Point mutations in a nanobody against a Streptomyces response regulator transcription factor

Target sequence: MDHPPVIDEVELRILRLLCEGLGEAAIGRRVGLGHRTVQRRMRNLMTRWQVSGRVALGARAQELGLLSASGKG

Starting nanobody, numbered sequentially along the chain: EVQLVESGGGLVQAGGSLRLSCAASGFTATIKVTYWYRQAPGKEREWVAAIYSGGITNYADSVKGRFTISRDNSKNTVYLQMNSLKPEDTAVYYCNVLTLDDGGQANTYWGQGTQVTVSS

Co-folded model of the target and the binder:
């Protein structure tokens, strides 16, 4: 297996912020990473999850339950 | 306060079965995914299985068809059912959770591990 399907804390935060509508530079500022590092992390996720593009990445994260509104009143 | 406790490890003969448990307590943030990892002596820790909060599961190729990950939400416990065990499955098994709170903070937690030894 070339790419185990695990994600880390940073990737989960990136996914959350992406789905809130932030661009990659803004995401980087929020998580303390450079714009290029955010781009690389998102591309790696796309490869691991076999999806293309930001919309598909968000849809997969939602399907997995990573972004569910648990705790929302 | 936050605790992950693995149990169910032991000594078993090849071809046998074990069920590992990972009991979570004290979490205020939502567990988004639970992983099982294992580490054999002298080897790097490797990923074994995942269960996501949405219910989707994934397995490493080396255990596919033999191991099953499952969750009992009423007990806040994730299980790893290991069937058809082989000597190469001998390792310390760790559970690992990834959480996300309402403020967007993500955290990782690890259990202490449980030893599985498979004899031929």
């Amino acid at each position: 297996m070339d790419h185990p399907p695990v994600i880390d804390e940073v990737e989960l935060r990136i996914l959350r912020l992406l789905c809130e509508g932030l661009g990659e530079a803004a995401i980087g500022r929020r998580v303390g990473l450079g714009h290029r590092t955010v781009q690389r992390r998102m591309r790696n996720l796309m490869t691991r999850w076999q999806v293309s593009g930001r919309v598909a990445l968000g849809a997969r994260a939602q399907e997995l339950g990573l972004l569910s509104a648990s705790g929302k009143g | 306060e936050v605790q992950l406790v693995e149990s169910g490890g032991g000594l078993v003969q090849a071809g046998g079965s074990l069920r590992l448990s990972c009991a979570a307590s004290g979490f205020t943030a939502t567990i988004k995914v639970t992983y099982w990892y294992r580490q054999a002596p002298g080897k790097e820790r490797e990923w074994v299985a995942a269960i996501y909060s949405g219910g989707i599961t994934n397995y490493a190729d080396s255990v596919k068809g033999r191991f099953t990950i499952s969750r009992d939400n009423s007990k806040n416990t994730v299980y790893l059912q290991m069937n058809s065990l082989k000597p190469e499955d001998t390792a310390v098994y760790y559970c690992n959770v990834l959480t996300l709170d309402d403020g967007g903070q993500a955290n990782t937690y690890w259990g202490q591990g449980t030893q599985v030894t498979v004899s031929s």

All structures and binding outcomes here came from computation, and none was measured experimentally.

1. The first mutant changed L to I at position 100, in the binder's CDR3, where the leucine lay against target L12. The I100 form was predicted to grip the target about as tightly as the starting design, which remained the reference. Isoleucine kept L12 and also reached target R16, while binder T108 lost its hydrogen bonds to target E9. Either hydrophobic isomer seemed to serve here.

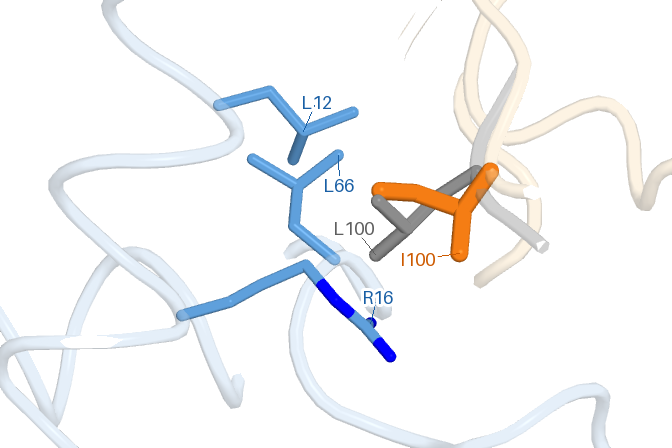
L to I at position 100 with target L12, R16 and L66, showing the old side chain in gray, the new one in orange and the target's residues in blue. Throughout, dashed lines are the polar contacts of just the one model drawn; the text follows the consensus of the predictions, so the two can differ.

2. L to G at position 98 removed a CDR3 side chain that nestled among target I7, D8, E9 and L12. Against the reference, this mutant showed a large loss in predicted affinity and was dropped. No reliable bound arrangement emerged. Glycine probably left a hollow where leucine had covered nonpolar surface, and it may also have loosened the loop.

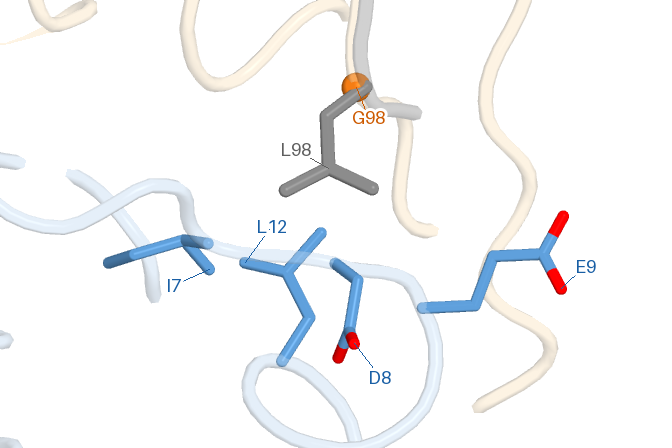
L to G at position 98, with target I7, D8, E9 and L12.

3. G to D at position 104 altered a CDR3 residue that only grazed target R13 and R16. After this mutation the computed affinity was higher, and the mutant became the reference. D104 formed salt bridges with target R13 and R30, hydrogen-bonded to R13 through its backbone and leaned on target L17. Binder G103 gained a backbone hydrogen bond to target R16, though binder T108 lost some contact with target E9. A carboxylate likely suited this arginine-rich helical surface.

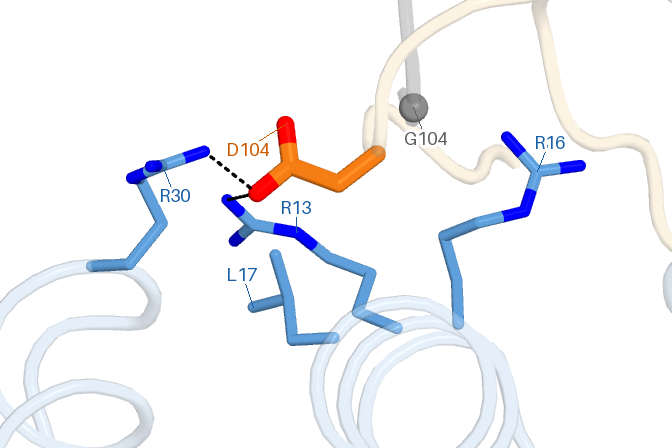
G to D at position 104, with target R13, R16, L17 and R30.

4. G to S at position 54 came in CDR2, where the glycine shared a backbone-to-backbone hydrogen bond with target L64. Per the model, serine boosted affinity, so it joined D104 in the reference. The original bond survived, while the new side chain hydrogen-bonded to the L64 backbone and rested against that residue. Binder V33 also met target L66. A small hydroxyl appeared to fit well among the exposed backbone groups at this helix end.

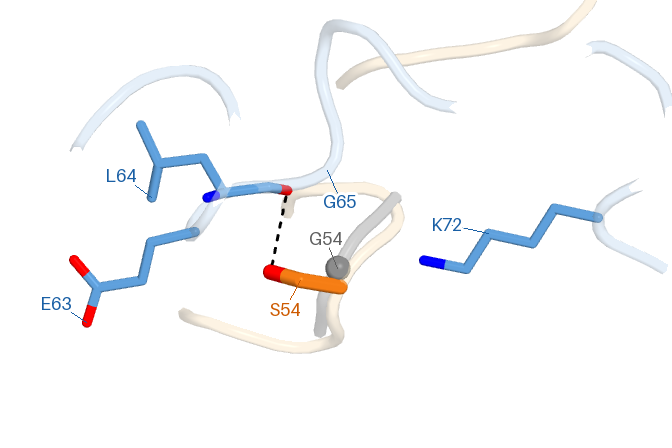
G to S at position 54, with target E63, L64, G65 and K72.

5. D to G at position 104 took away the aspartate that paired with target R13 and R30, leaving S54 in place. Predicted binding went down, and the reference kept D104. Glycine again made only glancing contact with target R13 and R16, and binder G103 lost its bond to R16. The aspartate thus seemed to help with either glycine or serine at position 54.

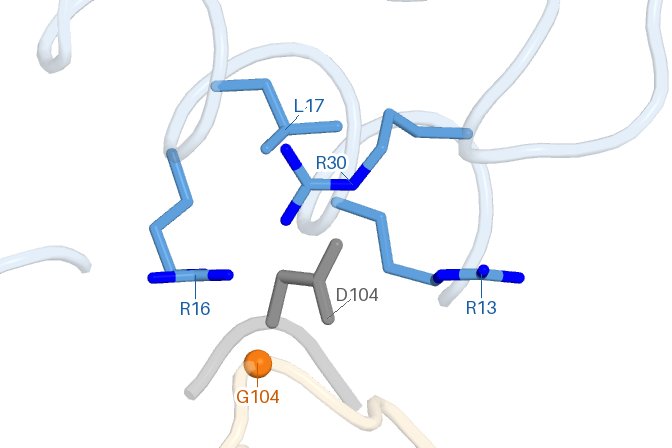
D to G at position 104, with target R13, R16, L17 and R30.

6. Y to E at position 35 replaced a CDR1 tyrosine that sat against target V6 and hydrogen-bonded to the backbone of target I7. The E35 form was modelled as holding the target far less tightly and was discarded. The binder shifted, with E35 forming a salt bridge to target R48 and binder W47 leaving target P4 and P5. The new charge pair apparently could not make up for the lost aromatic contacts with the target's N-terminal loop.

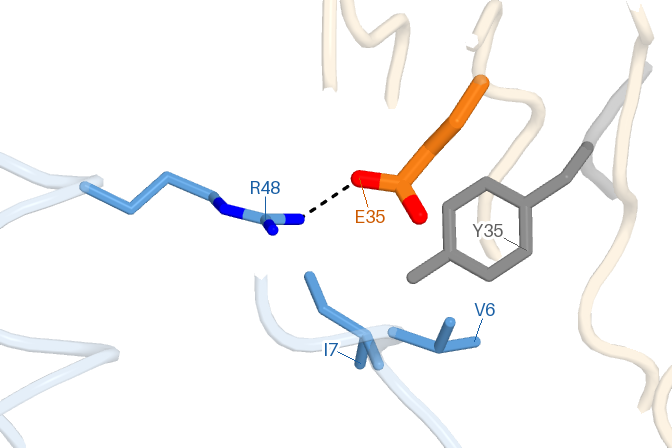
Y to E at position 35, with target V6, I7 and R48.

7. T to V at position 108 changed a CDR3 residue that touched target E9. Scored against the target, this mutant showed essentially no change in predicted affinity, so the reference stood. Valine, similar in shape to threonine, made the same contact. The hydroxyl was no longer bonding to E9 in the reference, which may be why it was dispensable.

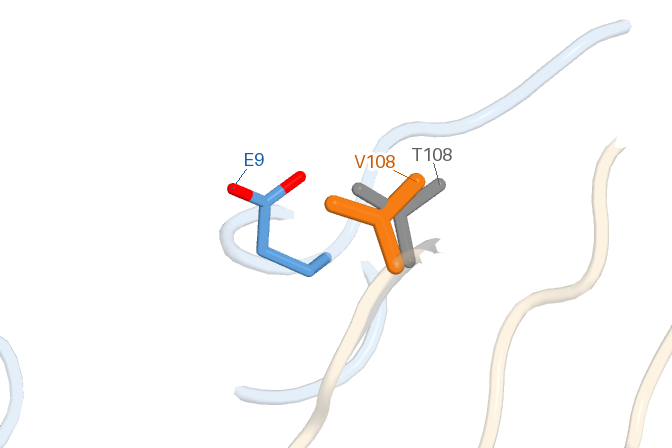
T to V at position 108, with target E9.

8. Y to L at position 52 replaced a CDR2 tyrosine that hydrogen-bonded to the backbone of target P5 and lay across target L64 and L66. Afterwards the expected affinity was much lower, and the tyrosine stayed. Leucine reached only L64, and neighboring binder S54 lost part of its hold on that residue. A shorter side chain probably could not span the gap between the target's N-terminal and C-terminal segments.

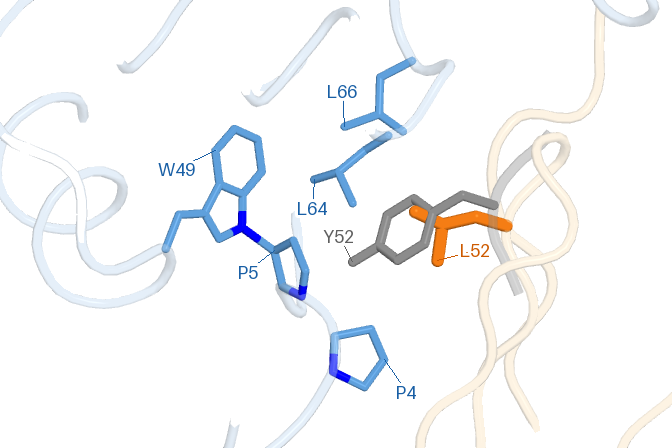
Y to L at position 52, with target P4, P5, W49, L64 and L66.

9. K to I at position 32 changed a CDR1 lysine that ran along target L12 and L66, hydrogen-bonded to the backbone of target S68 and sat near the like charge of target R16. According to the model, the mutation sharply lowered affinity, and it was not kept. Isoleucine retained only L66, and binder D101 lost its backbone bond to R16. Lysine's reach and polar tip seemed to be worth more than relief from charge repulsion.

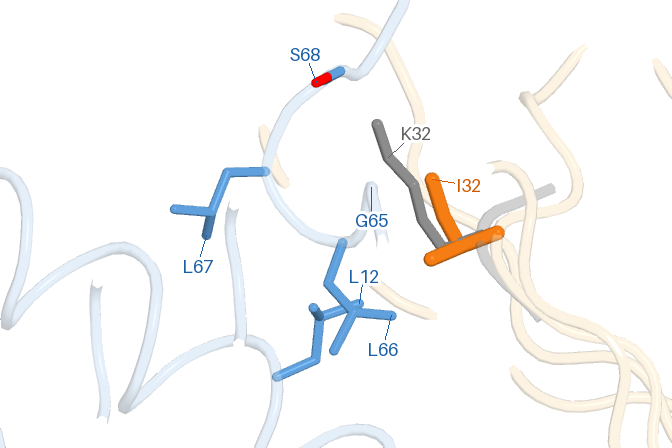
K to I at position 32, with target L12, G65, L66, L67 and S68.

10. N to S at position 107 involved a CDR3 residue that just brushed target E9. Computed binding stayed roughly where it was, and so did the reference. Serine was equally marginal, and no other contacts changed, suggesting that this side chain contributed little.

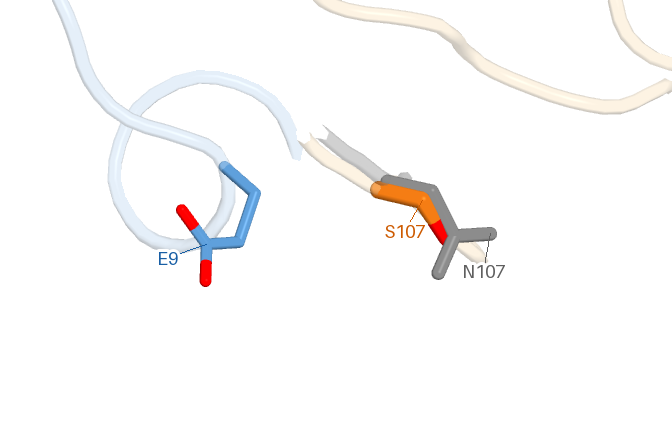
N to S at position 107, with target E9.

11. A to M at position 106 enlarged a CDR3 residue tucked against target E9, L12 and R13. The M106 form was predicted to grip much more weakly and was set aside. Methionine touched the same residues, but binder K32 lost target L12 and binder V33 lost target L66. New polar contacts, including a salt bridge from binder D104 to target R16, did not compensate. The extra bulk may have disturbed a close fit against the helix.

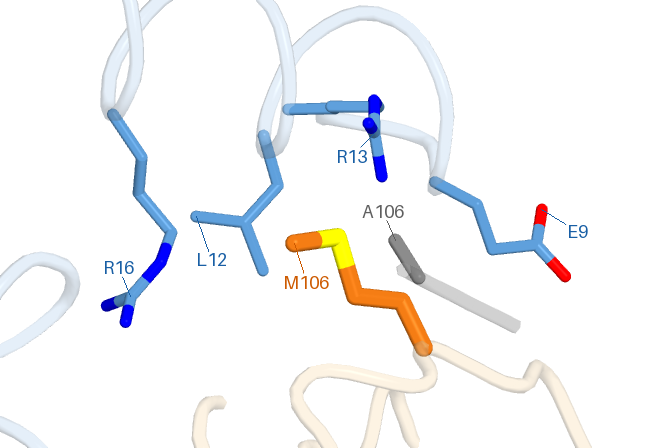
A to M at position 106, with target E9, L12, R13 and R16.

12. A to T at position 106 put a branched, polar side chain in place of the alanine facing target E9, L12 and R13. This mutant registered a loss in modelled affinity, and alanine was retained. Threonine kept those neighbors and added a hydrogen bond to the E9 backbone, but binder L100 came away from target L12. Even a modest enlargement seemed to cost packing nearby.

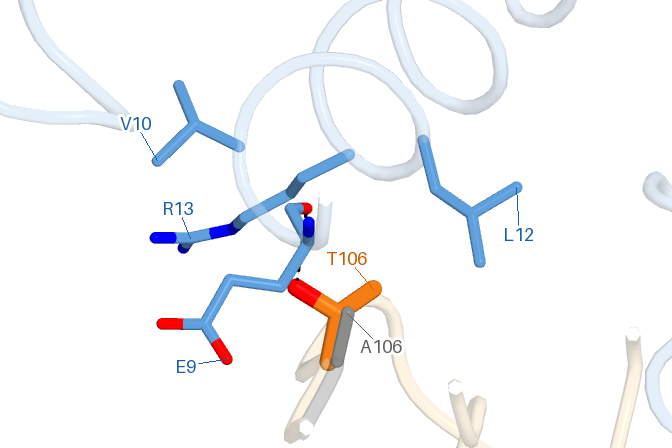
A to T at position 106, with target E9, V10, L12 and R13.

13. Y to F at position 52 removed just the hydroxyl from the tyrosine that bonded to target P5 and covered target L64 and L66. After the mutation, predicted affinity was lower, and the reference was unchanged. The ring still touched all of these residues, but the hydrogen bond was gone. Since the drop was smaller than with leucine, both ring and hydroxyl probably contributed.

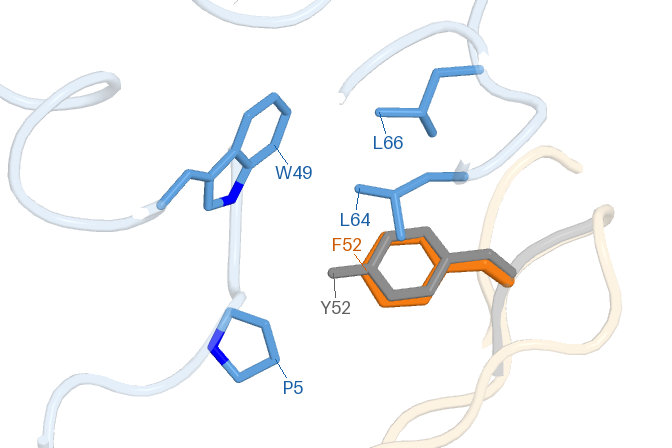
Y to F at position 52, with target P5, W49, L64 and L66.

14. Y to G at position 52 deleted the whole side chain linking target P5 with L64 and L66. Per the model, this greatly reduced affinity, and the mutant was dropped. The binder could not be placed on the target with any certainty, consistent with the tyrosine acting as an anchor.

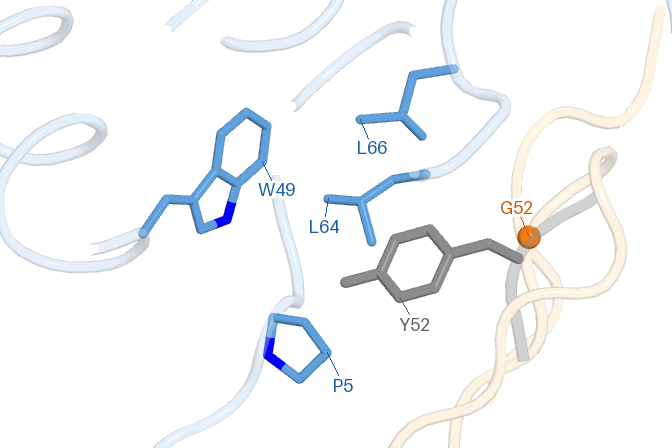
Y to G at position 52, with target P5, W49, L64 and L66.

15. A to K at position 106 brought a long, positive side chain to the spot beside target E9, L12 and R13. Expected binding fell, so the reference again kept alanine. Lysine found no consistent partner, not even E9. Nearby, binder D102 gained a salt bridge to target R16 while binder D101 lost its bond there. As with methionine and threonine, limited room was a plausible cause, although the contacts did not explain why methionine fared worst.

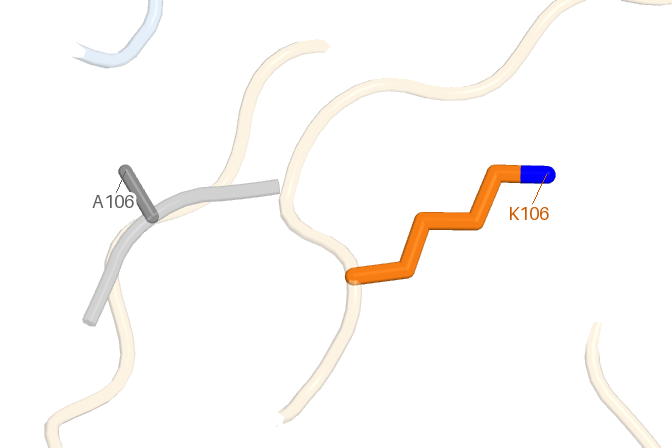
A to K at position 106, with the old binder laid onto the new pose and no target residue near enough to draw.

16. L to F at position 98 put an aromatic ring where leucine fitted among target I7, D8, E9 and L12. The F98 form was computed to bind far less tightly and was not carried forward. It gave no dependable bound structure, so there were no contacts to interpret. Hydrophobicity alone was apparently insufficient, perhaps because the ring was too large or too rigid.

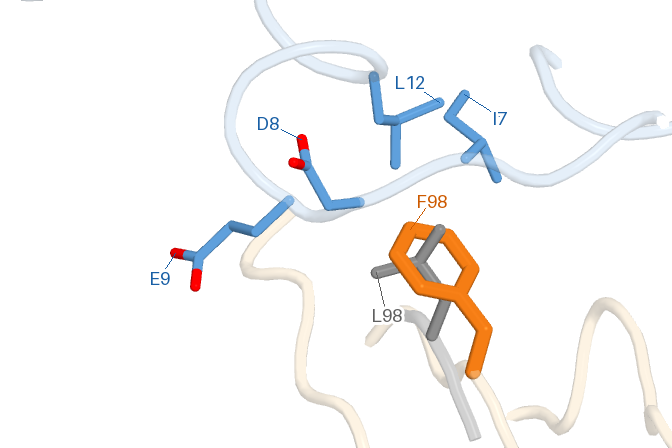
L to F at position 98, with target I7, D8, E9 and L12.

17. L to T at position 98 tried a smaller, polar residue in that same site between target I7 and L12. The result was a large loss in predicted affinity, and leucine stayed. Threonine touched only target E9, and a new hydrogen bond from binder T108 to E9 did not offset the loss. Together with glycine and phenylalanine, this suggested that the site needed both leucine's shape and its nonpolar character.

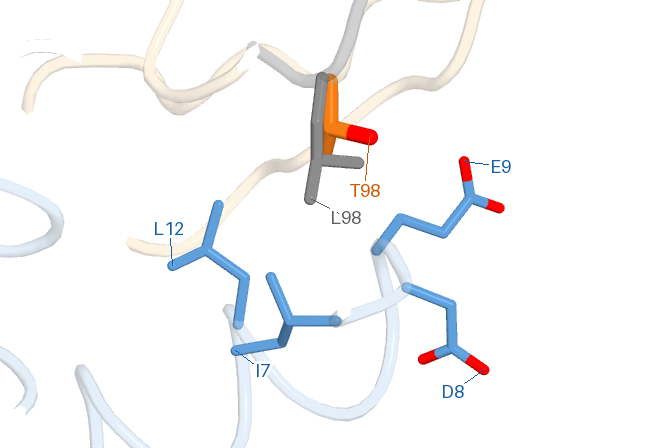
L to T at position 98, with target I7, D8, E9 and L12.

18. K to R at position 32 exchanged the lysine that contacted target L12, L66 and the S68 backbone for another positive residue. After this mutation the modelled affinity was higher, and the mutant became the reference. Arginine kept those contacts and added a hydrogen bond to the L66 backbone, despite still lying near target R16. Unlike isoleucine, it offered a long stalk and a polar tip, and its broader guanidinium group probably engaged the backbone better than lysine's amine.

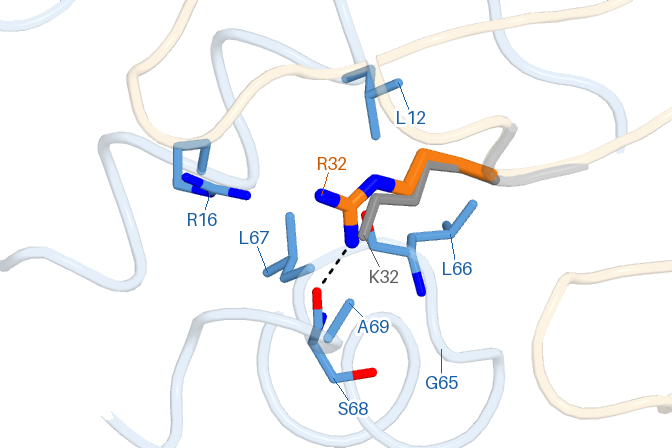
K to R at position 32, with target L12, R16, G65, L66, L67, S68 and A69.

The best design overall combined R32, S54 and D104. It had a confidently modelled interface and was predicted to bind far better than the starting nanobody.

Final sequence: EVQLVESGGGLVQAGGSLRLSCAASGFTATIRVTYWYRQAPGKEREWVAAIYSSGITNYADSVKGRFTISRDNSKNTVYLQMNSLKPEDTAVYYCNVLTLDDGDQANTYWGQGTQVTVSS

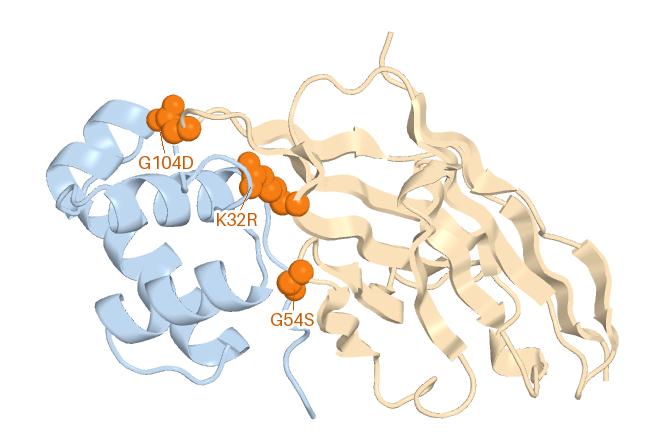
The whole final complex, with the target in pale blue, the binder in pale orange and side chains that differ from the start as orange spheres.

For this target, the predictions favored a binder anchored by leucine at position 98, against target I7 and L12, and by tyrosines at 35 and 52, which combined packing with hydrogen bonds to the target's N-terminal backbone. Around those anchors, they favored arginine at 32 for the backbone of target L66 and S68, serine at 54 for target L64, and aspartate at 104 for target R13 and R30. Position 106 did best with a small alanine, while 100, 107 and 108 tolerated the conservative mutations tried. The changes to avoid, by these predictions, were reshaping L98, replacing either tyrosine, putting a short hydrophobic residue at 32 and enlarging A106, since a new hydrogen bond or salt bridge did not rescue mutants that disturbed the surrounding fit.